Fitting a minibinder to the head-to-tail stopper

The surface that this binder covered on the head-to-tail stopper comprised the target's amino-terminal segment, the face of several strands, and a loop carrying a proline and a tyrosine. The binder was a helical protein of 64 residues. All structures were modelled, and each change's effect on binding was computed rather than measured.

Target sequence: MSLYEQSGVIIRPATTTDRYGNKKRDYGDAAERIPVEQLNVQPSGGSTEDTDDKQVTVTGWLLISAPGTTPDLRETDRIEVDGQVLEVTGKPVRWPSPYEMLHIEAQLKEVA

Starting binder sequence: SEEEVEKVFKKLKRYMKEKYPDKVPSDASIKLDIKMMFQEGYTEDEVIKMMKKAYDKWLKKVEQ

The two are predicted to dock like this:
């Protein structure tokens, strides 16, 4: 219960084509916003340095959903959690839980 | 406790890596599963047994 206390909002970009034929992703007002619940989002991937005297900015995060919760998070989405917008890196993966229900894992990073 | 979680985690990760090294969940995901089961009152042995069973069953589905 307390392990998956976080909620977020998936920001699904609108795809547009400019006058030169280039596809653009629009994460602004045209983007779809999809609320999701029962998430655990934590720092990931050695974003904290091992040296005590070095200042380190955490830029990597791991999102894990509760067993039985499989939001349709896509590679091109962003997600807002705790007032911070994060970008999905790579494809979210579905994994088993001990109760034979699936949940997802996704790698995230700060949007520049 | 954190010590119990780490002990069970090492056993499960070794099992999964030996079984199918390209399909191992993140350390965080495995530890969250272990913590959840401890919160529900399962023993170390029960957690290990149940998580191995779920992993094996899932592997059969993925291999199809």
């Amino acid at each position: 219960m307390s392990l998956y206390e976080q909620s977020g909002v998936i920001i699904r970009p609108a795809t547009t084509t400019d006058r030169y034929g280039n596809k653009k992703r629009d994460y602004g007002d045209a983007a779809e916003r999809i609320p999701v619940e029962q998430l655990n989002v934590q720092p990931s991937g050695g974003s904290t340095e091992d040296t005590d005297d070095k200042q380190v900015t955490v830029t990597g995060w791991l999102l894990i959903s509760a067993p039985g919760t499989t939001p349709d998070l896509r590679e091109t989405d962003r997600i807002e959690v705790d007032g911070q917008v994060l970008e999905v890196t790579g494809k979210p993966v579905r994994w088993p839980s001990p109760y034979e229900m699936l949940h997802i894992e996704a790698q995230l990073k700060e949007v520049a | 406790s954190e010590e119990e979680v780490e002990k069970v985690f090492k056993k499960l990760k070794r099992y999964m890596k030996e079984k199918y090294p390209d399909k191992v969940p993140s350390d965080a995901s495995i530890k969250l599963d272990i913590k959840m089961m401890f919160q529900e009152g399962y023993t170390e042995d029960e957690v290990i047994k149940m998580m191995k069973k779920a992993y094996d069953k899932w592997l059969k589905k993925v291999e199809q």

At the start, Leu32 in the binder's second helix lay against target Leu3, Tyr4, Asn40 and Ile64. The second and third helices gathered around target Pro98 and Tyr99, while binder loop residues Pro25 and Ser26 met target Trp95 and Glu105. Each variant was made from, and compared with, the best design so far, called the reference.

Variant 1 combined Leu32→Trp and Met36→Val in the second helix and was predicted to be very harmful. Binder Leu32 had touched both the target's amino terminus and its strands, and Met36 had rested on target Pro67, Pro98 and Tyr99. The variant could not be placed reliably. Tryptophan may have been too bulky, but the two effects could not be separated.

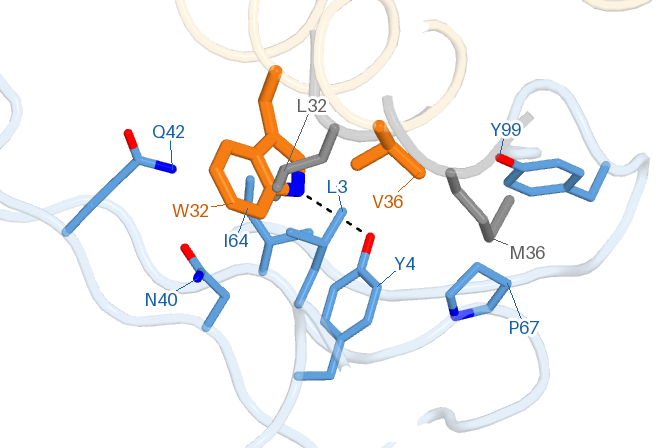
Leu32→Trp and Met36→Val near target Leu3, Tyr4, Ile64 and Tyr99, with old side chains gray, new ones orange and target residues blue. The close-ups each come from a single predicted structure, whose polar contacts are dashed; the text goes by what most predictions agree on, which may be fewer bonds.

Variant 2, Met36→Arg, was predicted to be harmful. No dependable arrangement of the complex emerged. Methionine had lain among the rings of target Pro67, Pro98 and Tyr99, where a charged group would plausibly lose water without finding a partner.

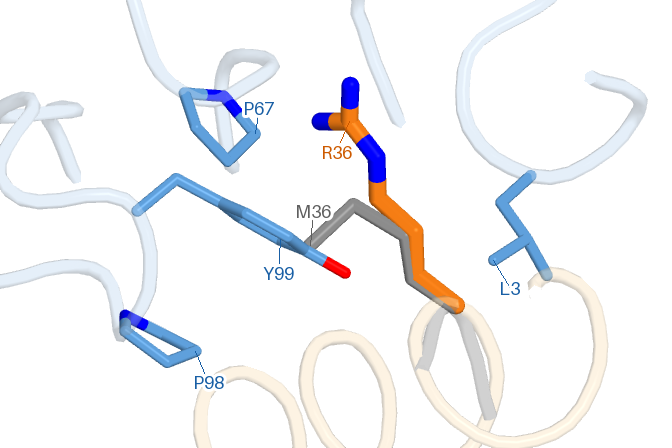
Met36→Arg near target Leu3, Pro67, Pro98 and Tyr99.

In variant 3, Ala54→Ser in the third helix was predicted to be helpful. Alanine had simply touched target Pro98, whereas serine formed hydrogen bonds to the backbone of target Ser97 and Glu100. Its hydroxyl probably secured the loop while adding little bulk. Binder Ser29 and Met37 also gained contact with target Ile64 and Tyr99, respectively, although Met51 left target Pro98. This became the reference.

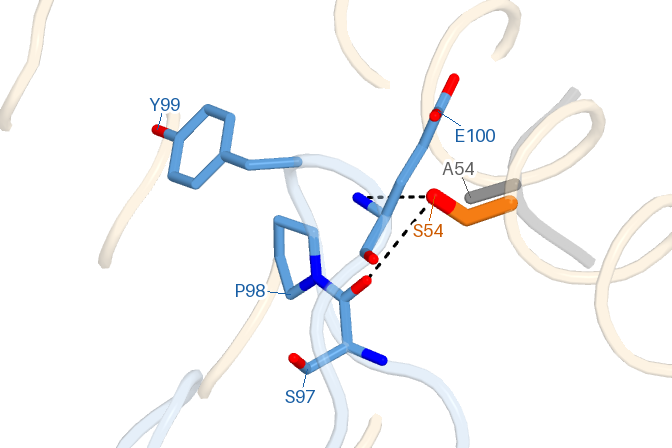
Ala54→Ser beside target Ser97, Pro98, Tyr99 and Glu100.

The prediction for variant 4, Met36→Ile, was that it was harmless, with no real gain. Isoleucine exchanged methionine's partners for target Met1, Leu3 and Tyr4, and binder Lys35 also reached Leu3. One nonpolar patch had apparently been traded for another of similar value, and the reference was retained.

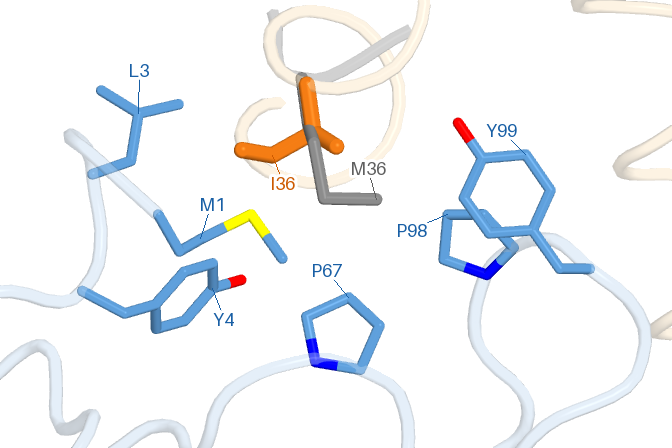
Met36→Ile with target Met1, Leu3, Tyr4, Pro67, Pro98 and Tyr99.

Variant 5 paired Met36→Gln with Met51→Tyr in the third helix and was predicted to be very helpful. Glutamine left methionine's partners, lay against target Leu3 and hydrogen-bonded to the backbone of target Met1 and Leu3. An amide suits such a loop, whose backbone groups are often free to pair. Binder Tyr51 reached target Pro98, where methionine no longer had a steady contact.

Nearby, binder Asp33 gained hydrogen bonds to target Tyr4 and His103, and Ser54 met target Pro98. Binder Ser29 lost a hydrogen bond to that histidine, and Lys57 its packing against target Glu100. Neither substitution could be credited alone, and both entered the reference.

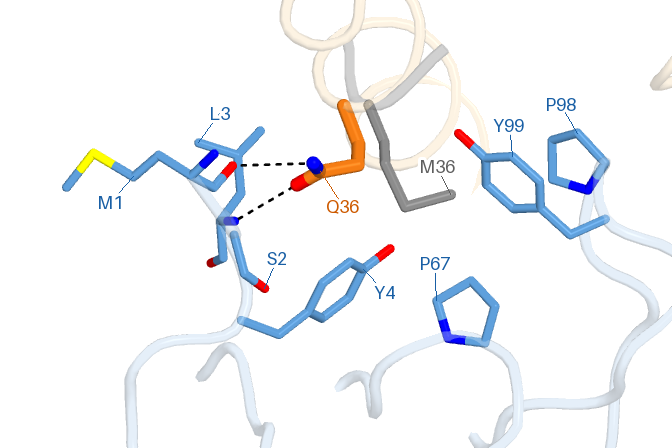
Met36→Gln with target Met1, Ser2, Leu3, Tyr4 and Tyr99.

Variant 6 placed Pro25→Tyr in the loop before the second helix and was predicted to be very harmful. Proline had sat against target Trp95, which tyrosine only grazed. Binder Trp58 also lost Trp95, and Asp33 its bond to target His103, while new contacts such as Trp58 with target Leu102 did not compensate. The compact, rigid proline probably both fitted the tryptophan and shaped the loop.

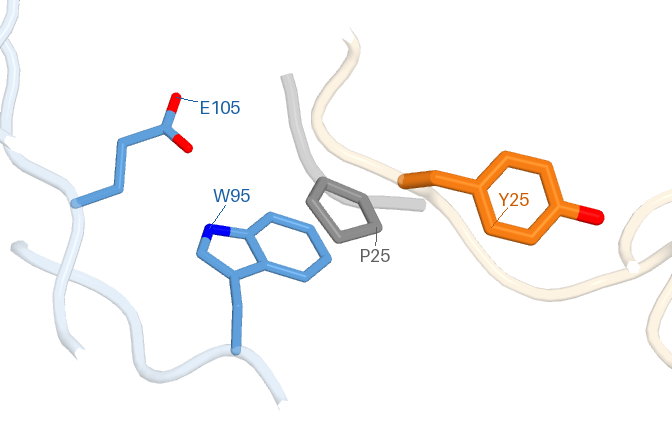
Pro25→Tyr near target Trp95 and Glu105.

Together, Ser26→Tyr, Gln36→Phe and Trp58→Ile in variant 7 were predicted to be very harmful, and left the binder's position uncertain. Binder Ser26 had hydrogen-bonded to target Glu105, Gln36 had bonded to the target's amino-terminal backbone, and Trp58 in the third helix had covered target Trp95 and Pro96. Disturbing any of these could have been responsible.

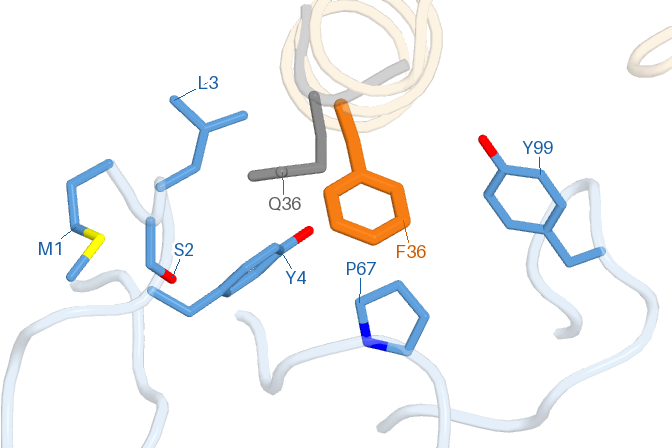
Gln36→Phe near target Met1, Leu3, Tyr4 and Tyr99.

Variant 8 carried Asp33→Arg, Gln36→Leu and Met50→Lys, a combination predicted to be very harmful. No trustworthy complex was obtained. Leucine could not supply glutamine's side-chain hydrogen bonds, arginine reversed the charge beside target Tyr4 and His103, and lysine put a charge where methionine had touched target Tyr99. Their separate costs remained unknown.

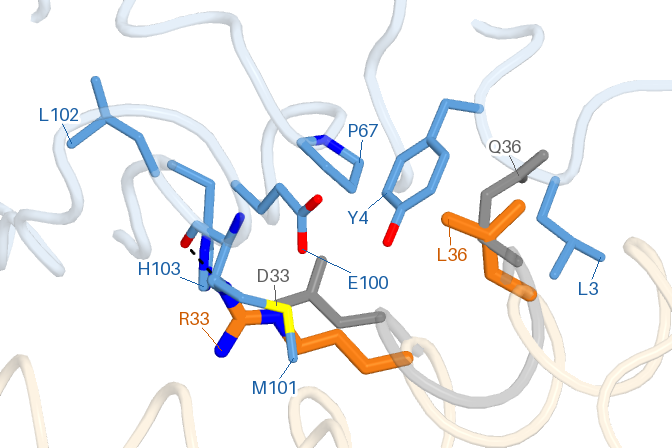
Asp33→Arg and Gln36→Leu near target Leu3, Tyr4, Pro67 and His103.

For variant 9, the second-helix substitution Asp33→Ala was predicted to be helpful. Alanine gave up the hydrogen bonds to target Tyr4 and His103 but kept contact with Pro98, and binder Tyr51 gained target Ser97. A carboxylate must shed water to enter an interface, and its hydrogen bonds here may not have repaid that cost. Ala33 was carried forward.

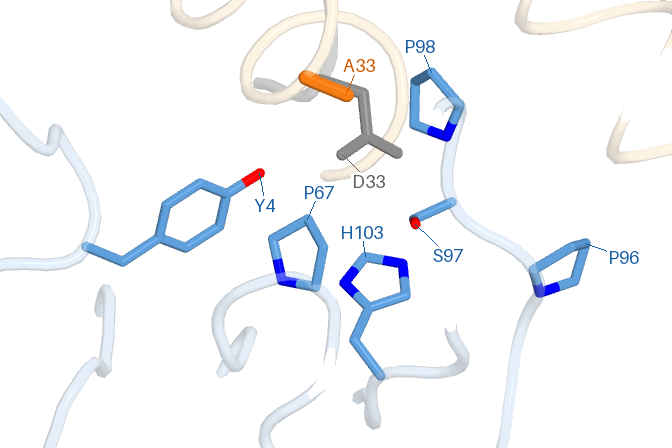
Asp33→Ala among target Tyr4, Ser97, Pro98 and His103.

Variant 10, Lys35→Met in the second helix, was predicted to be harmless but no improvement. Methionine settled against target Leu3, which lysine had only brushed. The added contact apparently counted for little by itself, so the reference stayed unchanged.

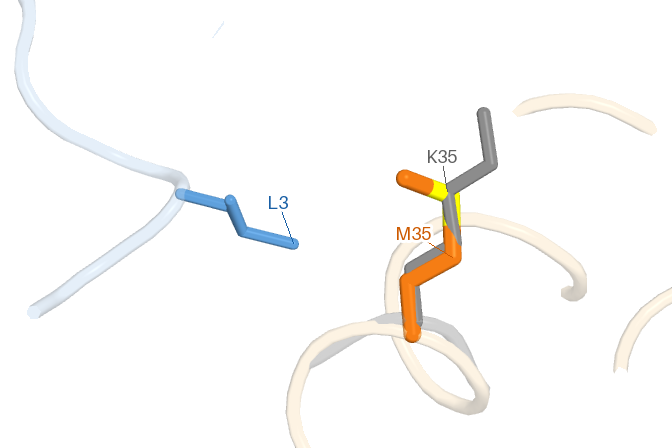
Lys35→Met beside target Leu3.

Variant 11 joined Ser29→Ala, Lys35→Met and Glu63→Leu and was predicted to be helpful. In the second helix, Ala29 kept serine's contacts with target Ile64 and Glu105 but dropped its hydrogen bond to the glutamate. Binder Met35 again met target Leu3, while position 63 in the third helix had no steady target contact before or after. Since Lys35→Met alone had been neutral, the gain presumably required at least one of the others, but the contacts did not explain it. All three entered the reference.

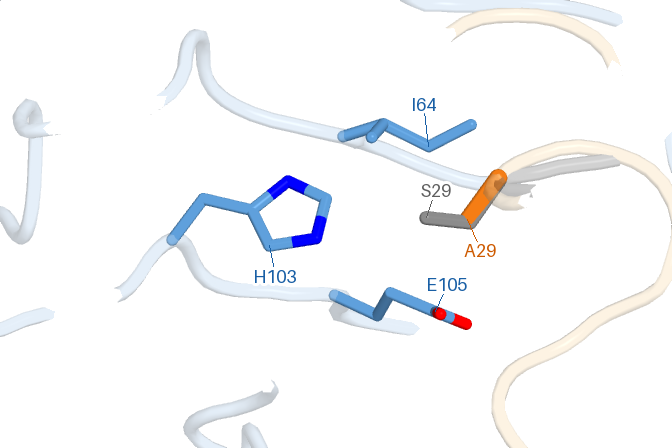
Ser29→Ala near target Ile64, His103 and Glu105.

In variant 12, Pro25→Arg, Leu32→Val and Glu40→Asp were predicted to be very harmful. Arginine kept target Trp95 and added hydrogen bonds to target His103 and the Pro96 backbone, plus a salt bridge to Glu105. Binder Asp40 preserved glutamate's hydrogen bond to target Tyr99. However, the shorter Val32 no longer reached target Ile64, and binder Ala29 and Met35 lost target Glu105 and Leu3, respectively. The new polar contacts may have been outweighed by looser packing or the loss of proline's rigidity.

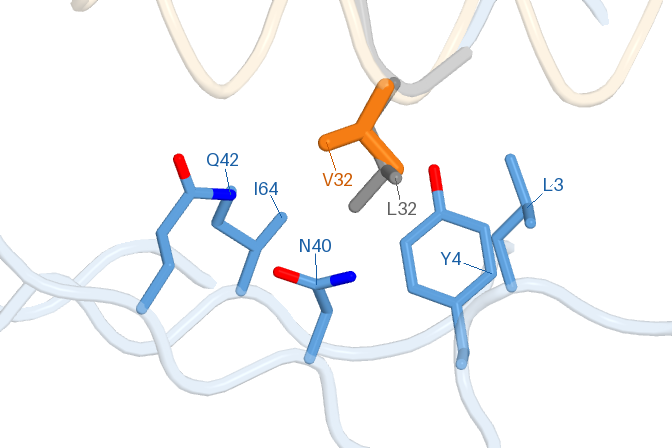
Leu32→Val with target Leu3, Tyr4, Asn40, Gln42 and Ile64.

Leu32→Ala, Lys53→Phe and Tyr55→Phe made up variant 13, which was predicted to be very harmful and could not be positioned with confidence. Binder Lys53 and Tyr55 in the third helix had scarcely reached target Glu100 and Pro96. Removing most of the well-packed leucine side chain was therefore the likeliest cause, although it was not tested alone.

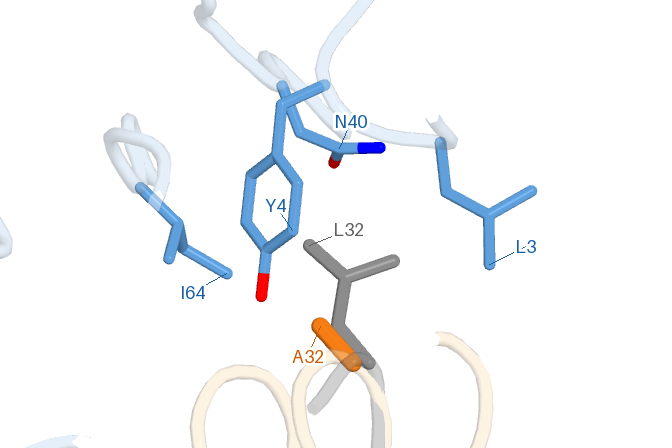
Leu32→Ala, with the variant laid onto the earlier design's pose, near target Leu3, Tyr4, Asn40 and Ile64.

Variant 14 restored two starting residues through Gln36→Met and Ser54→Ala, and this was predicted to be very harmful. Methionine returned to target Pro67, Pro98 and Tyr99, abandoning the bond to the Leu3 backbone. Alanine still touched target Glu100 but lacked the bonds to the Ser97 and Glu100 backbone. Binder Leu32 and Tyr51 also lost target Leu3 and Ser97, respectively, suggesting that the backbone bonds had helped hold neighboring side chains in place.

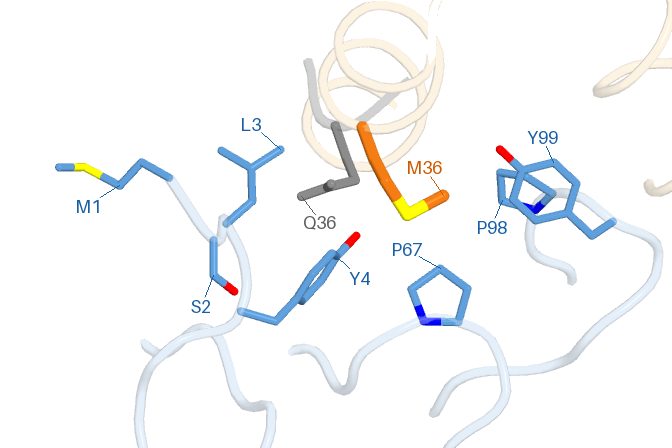
Gln36→Met with target Leu3, Tyr4, Pro67, Pro98 and Tyr99.

Variant 15, with Ser26→Arg, Ala29→Arg and Gln39→Val, was predicted to be very harmful. It yielded no reliable complex. Binder Ser26 and Ala29 had sat close against target Glu105, so two arginines may have been too large despite their complementary charge. Valine may also have forfeited glutamine's contact with target Leu3.

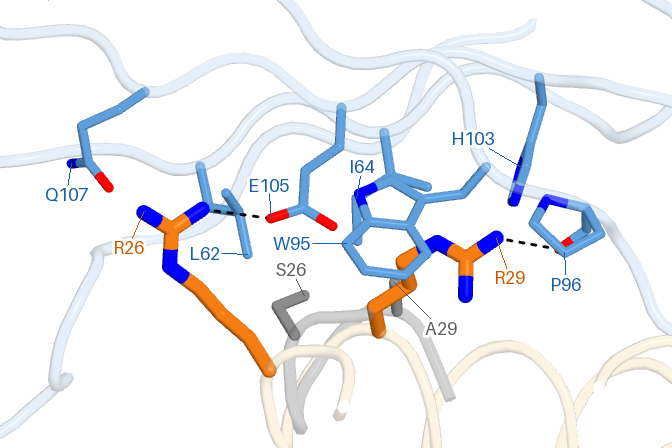
Ala29→Arg and Ser26→Arg near target Ile64, Trp95, His103 and Glu105.

The combination in variant 16, Asp22→Gly, Gln36→Met and Tyr51→Leu, was predicted to be very harmful, and its placement was unresolved. Binder Asp22 had made no steady target contact, though glycine could have loosened its loop. The other substitutions removed the amide bonded to the backbone of target Leu3 and the ring lying on target Ser97 and Pro98, either of which could have mattered.

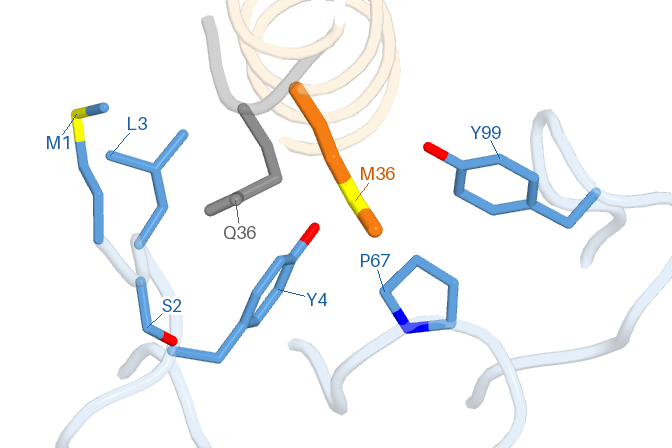
Gln36→Met near target Met1, Ser2, Leu3, Tyr4 and Tyr99.

Variant 17, Tyr51→Phe, was predicted to be harmful. Phenylalanine touched target Ser97 and Pro98 just as tyrosine had. The hydroxyl therefore seemed to contribute, but the contacts did not show how.

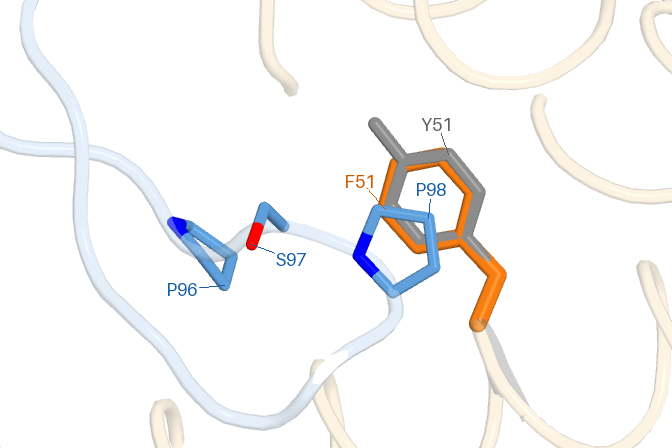
Tyr51→Phe beside target Pro96, Ser97 and Pro98.

The best design overall was variant 11, which differed from the start by Ser29→Ala, Asp33→Ala, Lys35→Met, Met36→Gln, Met51→Tyr, Ala54→Ser and Glu63→Leu. Its interface was modelled with confidence, and it was predicted to bind far better than the starting design.

Final binder sequence: SEEEVEKVFKKLKRYMKEKYPDKVPSDAAIKLAIMQMFQEGYTEDEVIKMYKKSYDKWLKKVLQ

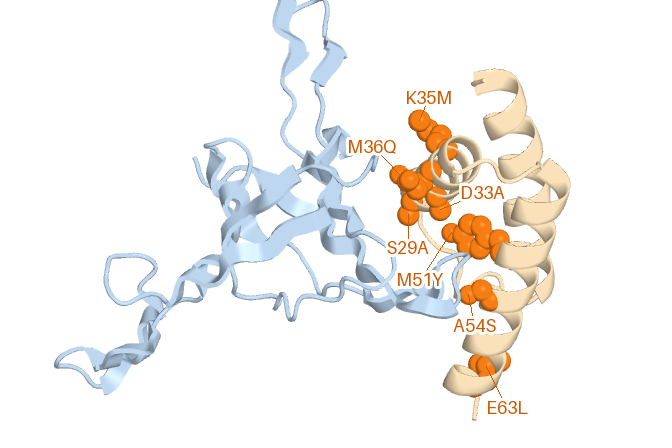
The final complex, with the target pale blue, the binder pale orange and side chains that differ from the start as orange spheres.

The predictions favored a binder that combined close packing with uncharged hydrogen bonds to the target's backbone: serine at binder position 54 for target Ser97 and Glu100, and glutamine at 36 for target Leu3, the latter introduced alongside Tyr51. Against target Pro98, they preferred tyrosine to phenylalanine at 51 and alanine to aspartate at 33. The favored binder also kept Pro25 and Trp58 on target Trp95, small residues at 26 and 29 beside target Glu105, and Leu32 spanning target Leu3 and Ile64, although of these only Pro25 was varied alone. Binder Met37, Glu40, Tyr42 and Met50 surrounded target Tyr99.

The predictions disfavored replacing Pro25 or putting arginine at 36. They also went against combinations that resized Leu32, put bulky residues at 26, 29 or 33, or removed the hydrogen bonds to the target's backbone. An added contact was not in itself a sign of better predicted binding.